# Substitutions in a minibinder against a cytochrome c oxidase subunit

The starting design is an 88-residue helical minibinder modelled against a cytochrome c oxidase subunit.

Target sequence: METQAQIELRKKVWAPPFDARFPNQNQTRNCWQNYVDYYRCQKLKGEDYAPCEYFKKVFTQLCPGFWVEQWDDQRANGAFAGKI

Starting binder: SEIFKRLYKRFGKYYNPKQRFIMEEMLKTELGDMFLDFLGDDLDDLVDFLDADPDDDSEEFAKAFELFHNSFIRFVLKYLSKDALLNQ

Binder helices 2 and 3 lie against the target's N-terminal helix, while binder Gln19 hydrogen-bonds to the target backbone between Thr60 and Gly65. Helix 5 runs past target Trp67, Gln27 and Pro16.

All structures and outcomes are computed, not measured. Each round modifies the best design so far. Substituted residues belong to the binder, and the partners they contact belong to the target.

## Round 1: Leu27Ala + Leu77Gln

Leu77 rests on target Pro16, while Leu27 has no lasting contact. This pair is predicted to help binding and is carried forward. Gln77 hydrogen-bonds to the backbone of Pro16 and Pro17, suggesting that this loop suits a polar partner, although Ala27 may contribute indirectly.

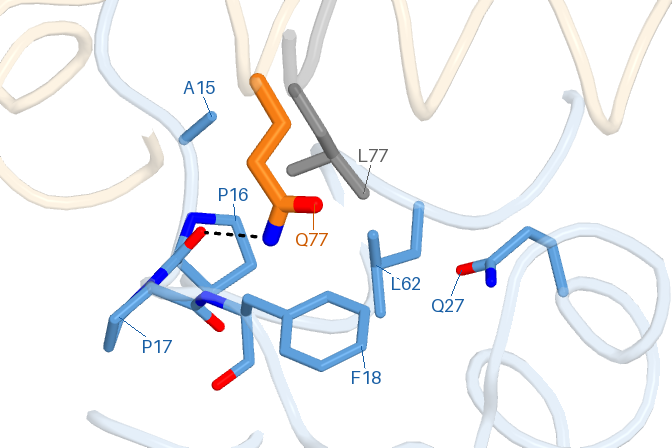
Leu77Gln near target Pro16 and Pro17, with the old side chain gray, the new one orange and target residues blue. In every panel, a dashed line is a polar contact in that particular model; only those that persist from model to model count as bonds in the text.

## Round 2: Ile22Leu + Leu31Met + Arg74Leu + Leu80Ala

Ile22 touches target Val13, Leu31 touches Ala5, Arg74 meets Phe18, Asn24 and Gln27, and Leu80 covers Gln6 and Leu9. With these substitutions, predicted binding would be severely compromised. Leu22 and Met31 add contacts, but Leu74 loses Phe18 and Ala80 only grazes the target, so lost packing may outweigh the gains.

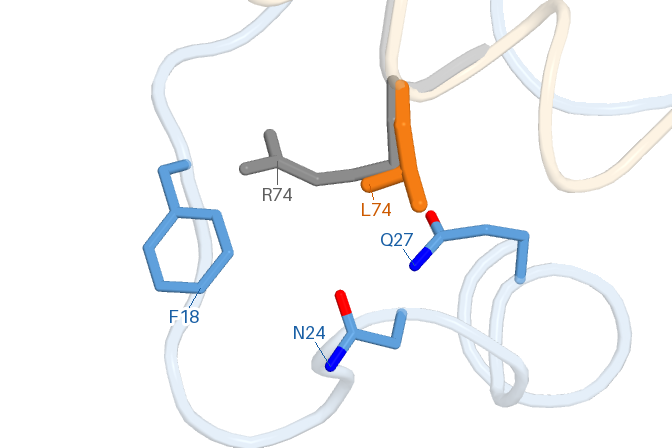
Arg74Leu near target Phe18, Asn24 and Gln27.

## Round 3: Tyr15Arg + Phe21Leu + Leu80Phe

Tyr15 lies on target Pro64, Phe21 on Leu9 and Lys12, and Leu80 on Gln6 and Leu9. The modelled interface afterward is much less stable. Arg15 and Phe80 retain their packing, but Leu21 scarcely reaches the target and binder Gln19's hydrogen bonds rearrange. Either change could be costly.

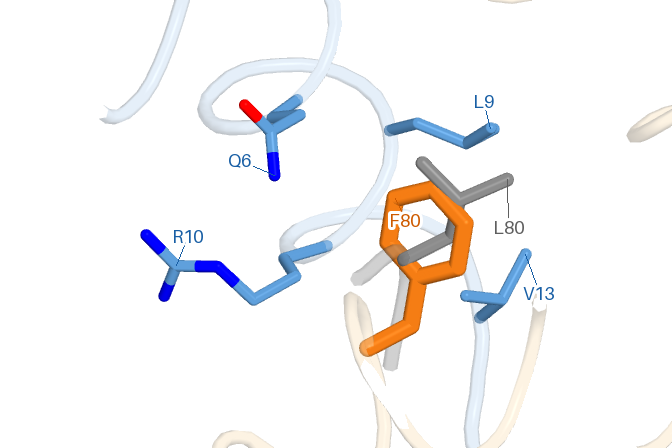
Leu80Phe near target Gln6, Leu9 and Arg10.

## Round 4: Met34Gln + Asn70His

Met34 touches target Gln6, and Asn70 hydrogen-bonds to the backbone of Gln25 and Gln27. These substitutions are predicted to hurt binding. Gln34 makes only glancing contact, and His70 loses the Gln27 bond, perhaps because its ring cannot reproduce the amide's geometry.

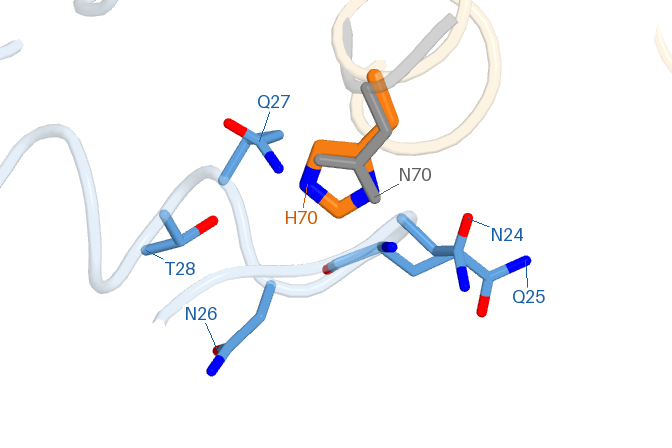
Asn70His near target Gln25 and Gln27.

## Round 5: Asn70His + Ile73Met + Asp83Ile

Asn70 bonds to target Gln25 and Gln27, Ile73 sits against Gln27 and Leu62, and Asp83 brushes Trp14. If these were replaced, binding would be expected to suffer greatly. Met73 keeps both partners and Ile83 reaches Pro17. His70 bonds to Thr28 but again loses the Gln27 backbone bond, a possible contributor.

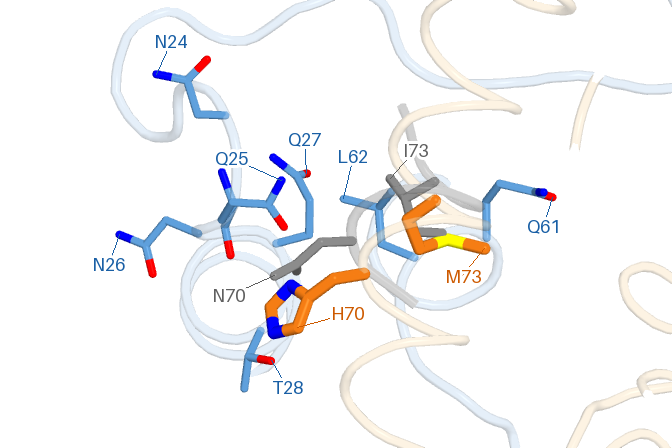
Asn70His + Ile73Met near target Gln27, Thr28 and Leu62.

## Round 6: Thr29Ser + Asp37Asn + Asp55Ser + Gln77Lys

Thr29 touches target Ala5, Gln77 bonds to Pro16 and Pro17, and neither aspartate has a steady partner. The resulting interface is computed to be far less stable. Ser29 loosens from Ala5, and Lys77 trades the backbone bonds for one to Gln27, apparently a poor exchange.

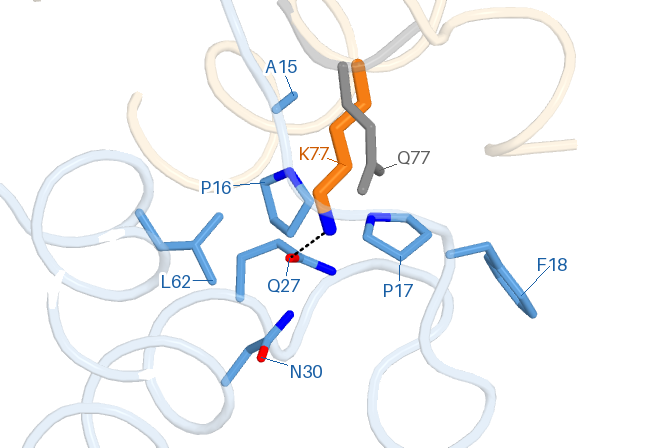
Gln77Lys near target Pro16, Pro17 and Gln27.

## Round 7: Ile73Val + Ala84Lys + Asn87Lys

Ile73 contacts target Gln27 and Leu62, Ala84 grazes Arg10, and Asn87 rests on Pro17 while bonding to the Phe18 backbone. This set hurts predicted binding. Val73 keeps its partners, but neither lysine engages the target, so the binder's tail may have lost an anchor.

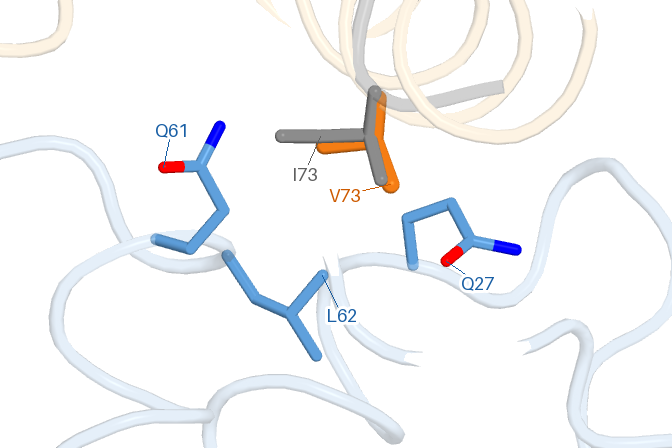
Ile73Val near target Gln27, Gln61 and Leu62.

## Round 8: Gln19Leu + Arg74Gln + Tyr79His

Gln19 bonds to the backbone of target Thr60, Gln61, Cys63 and Gly65. Arg74 meets Phe18, Asn24 and Gln27, and Tyr79's backbone bonds to Gln6. With these replacements, predicted binding would be badly compromised. The binder cannot be placed reliably, leaving its contacts unknown. Leucine's inability to form side-chain hydrogen bonds is one plausible cause.

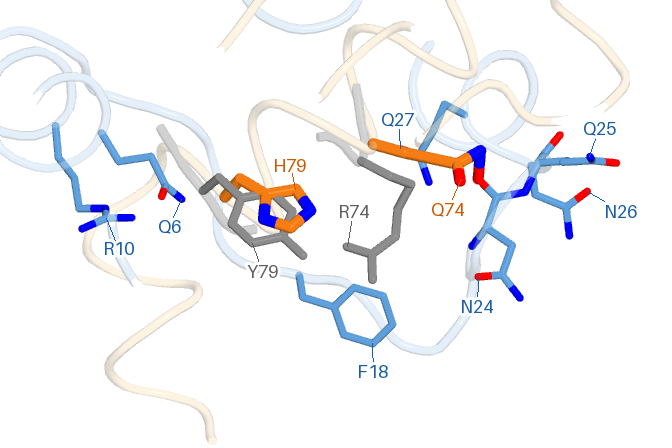
Arg74Gln + Tyr79His with target Gln6, Phe18 and Gln27.

## Round 9: Ala84Gln + Asn87Trp

Ala84 skims target Arg10, and Asn87 engages Pro17 and Phe18. The modelled interface after this pair is less stable. Gln84 remains peripheral and Trp87 finds no steady partner, again suggesting that the small amide helps secure the tail.

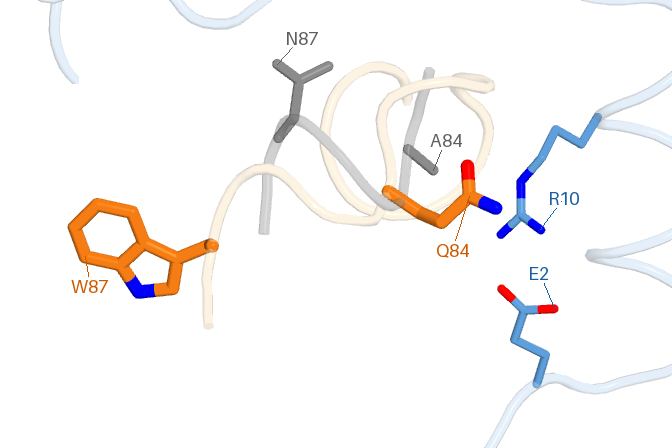
Ala84Gln + Asn87Trp with target Glu2 and Arg10, the old binder overlaid on the new pose.

## Round 10: Asn16Gly + Phe21Lys + Ser81Gly

Asn16 bonds to the target Thr60 backbone, Phe21 covers Leu9 and Lys12, and Ser81 touches Trp14 and Ala15. This combination is predicted to hurt binding greatly. All those contacts disappear, although Gly81's backbone bonds to Arg10. Lost aromatic packing and more flexible loops may both matter.

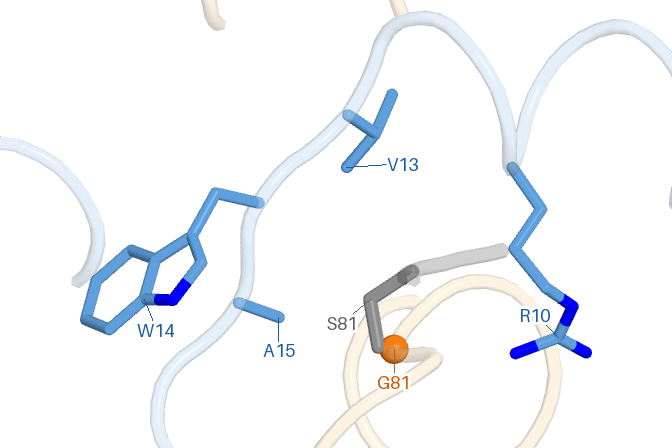
Ser81Gly near target Arg10, Trp14 and Ala15.

## Round 11: Met34Arg + Glu66Leu + Leu67Val

Met34 rests on target Gln6, Glu66 brushes Gln25 and Thr28, and Leu67 has no steady contact. With these substitutions, binding is expected to improve, and they are carried forward. Arg34 hydrogen-bonds to Gln6 and Leu66 packs against Trp67. Both plausibly match their partners' chemistry better, though neither is tested alone.

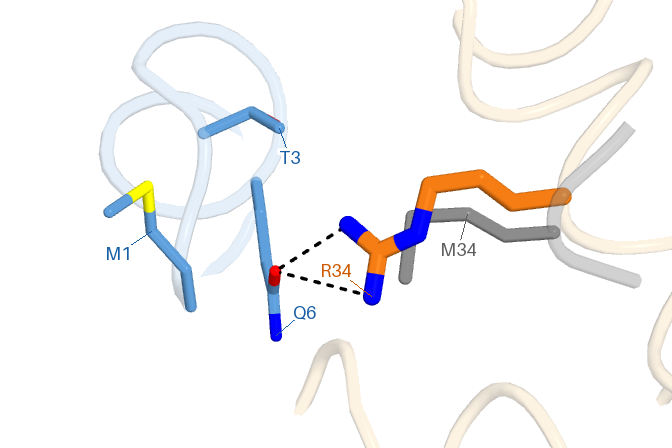
Met34Arg near target Thr3 and Gln6.

## Round 12: Tyr14Phe + Gln19Ser + His69Lys + Tyr79Phe

Tyr14 engages target Gly65 and Phe66, Gln19 and His69 bond to the nearby backbone, and Tyr79's backbone bonds to Gln6 and Arg10. The new interface is predicted to be far less stable. The phenylalanines preserve most contacts, but Lys69 exchanges a Leu62 bond for one to Thr28. Ser19 loses the backbone network, probably because it is too short.

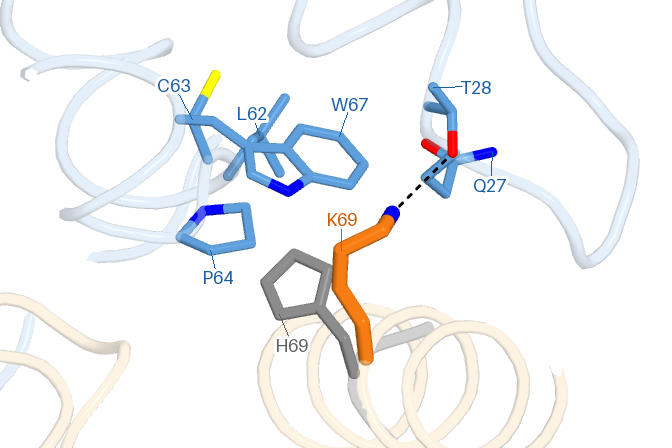
His69Lys near target Thr28, Leu62 and Trp67.

## Round 13: Glu30Asn + Leu31Asn + Ser81Thr + Ala84Gln

Glu30 bonds to target Thr3, Leu31 covers Ala5 and Gln6, Ser81 meets Arg10 and Ala15, and Ala84 grazes Arg10. This set sharply weakens predicted binding. Asn30 switches to Gln6, Asn31 makes little contact, Thr81 loses the Arg10 bond, and binder Arg34 loses its Gln6 bond. The hold on the target's N-terminal helix appears to loosen.

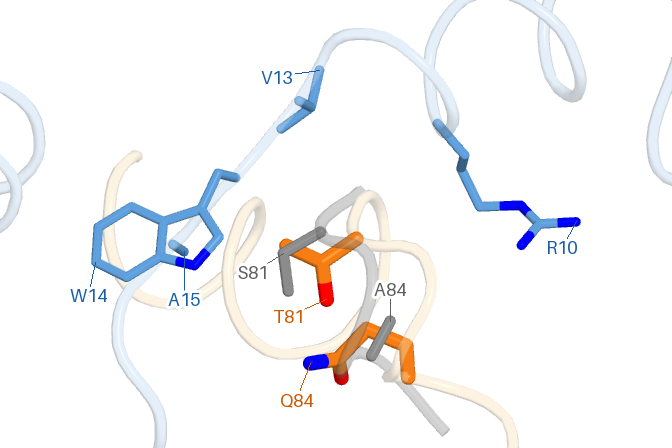
Ser81Thr + Ala84Gln near target Arg10, Trp14 and Ala15.

## Round 14: Lys9Arg + Lys18Glu + Ser71Tyr

Neither lysine has a steady partner, while Ser71 hydrogen-bonds to target Gln25. If these substitutions were made, predicted binding would be essentially untouched, and they are not kept. Glu18 gains a bond to Gln61 while Tyr71 loses the one to Gln25, changes that may offset each other.

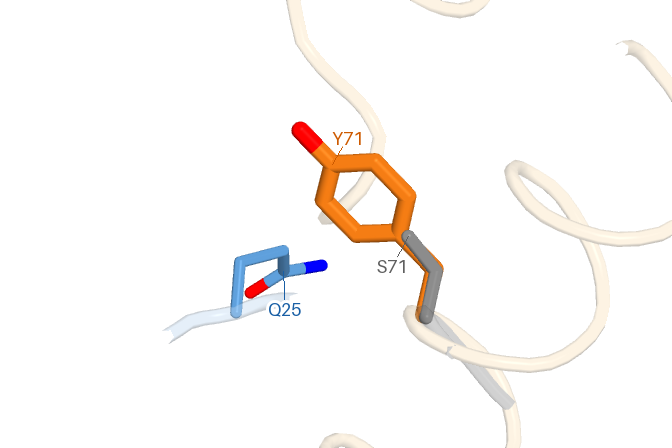
Ser71Tyr near target Gln25.

## Round 15: Ile22Trp + Glu30Asp + Gln77Thr

Ile22 touches target Val13, Glu30 bonds to Thr3, and Gln77 to Pro16 and Pro17. The modelled interface becomes much less stable. Trp22 adds packing on Leu9 and Ala15, but Asp30 and Thr77 lose the hydrogen bonds, probably for lack of reach.

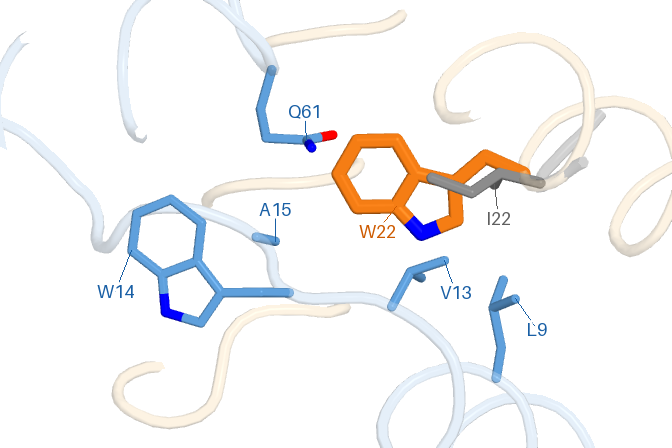
Ile22Trp near target Leu9, Val13 and Ala15.

## Round 16: Met23Leu + Asp53Glu + Ser71Tyr + Leu85Arg

Met23 and Asp53 lack steady contacts, Ser71 bonds to target Gln25, and Leu85 brushes Glu2. This set is predicted to help binding and is kept. Arg85 forms a salt bridge with Glu2, which may outweigh repulsion from nearby target Arg10. Tyr71 only skims Gln25, and indirect effects of Leu23 or Glu53 remain possible.

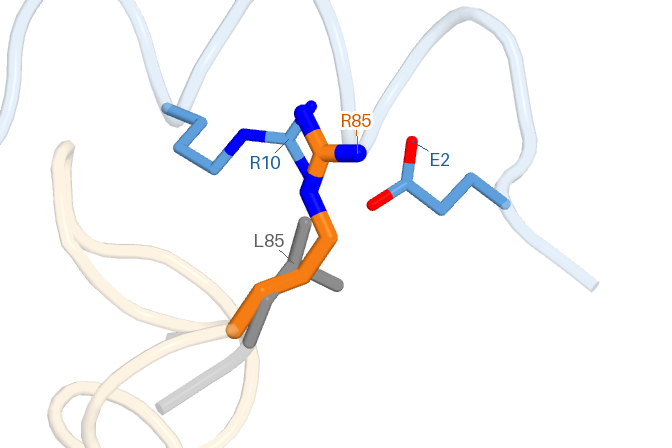
Leu85Arg near target Glu2 and Arg10.

## The final design and what the target favors

The best design combines rounds 1, 11 and 16. Its interface is modelled with confidence, and its predicted binding is far better than the starting design's.

Final binder: SEIFKRLYKRFGKYYNPKQRFILEEMAKTELGDRFLDFLGDDLDDLVDFLDAEPDDDSEEFAKAFLVFHNYFIRFVQKYLSKDARLNQ

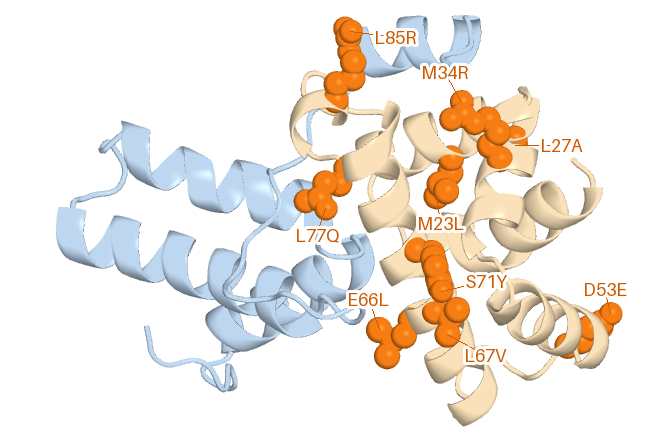
The final complex, with the target pale blue, the binder pale orange and substituted side chains as orange spheres.

The predictions favor amides facing exposed target backbone: binder Gln19 at the Thr60 to Gly65 stretch, Asn70 at Gln27, and Gln77 and Asn87 at the proline loop. Around the target's N-terminus they favor long polar side chains, with binder Glu30, Arg34 and Arg85 reaching Thr3, Gln6 and Glu2, respectively. Nonpolar binder Phe21, Leu31 and Leu80 cover the target's first helix, and Leu66 meets its Trp67.

Because substitutions come in groups, these individual preferences are inferences. The predictions argue against shortening hydrogen-bonding side chains, replacing the backbone-facing amides, or counting on extra bulk to compensate for lost polar contacts.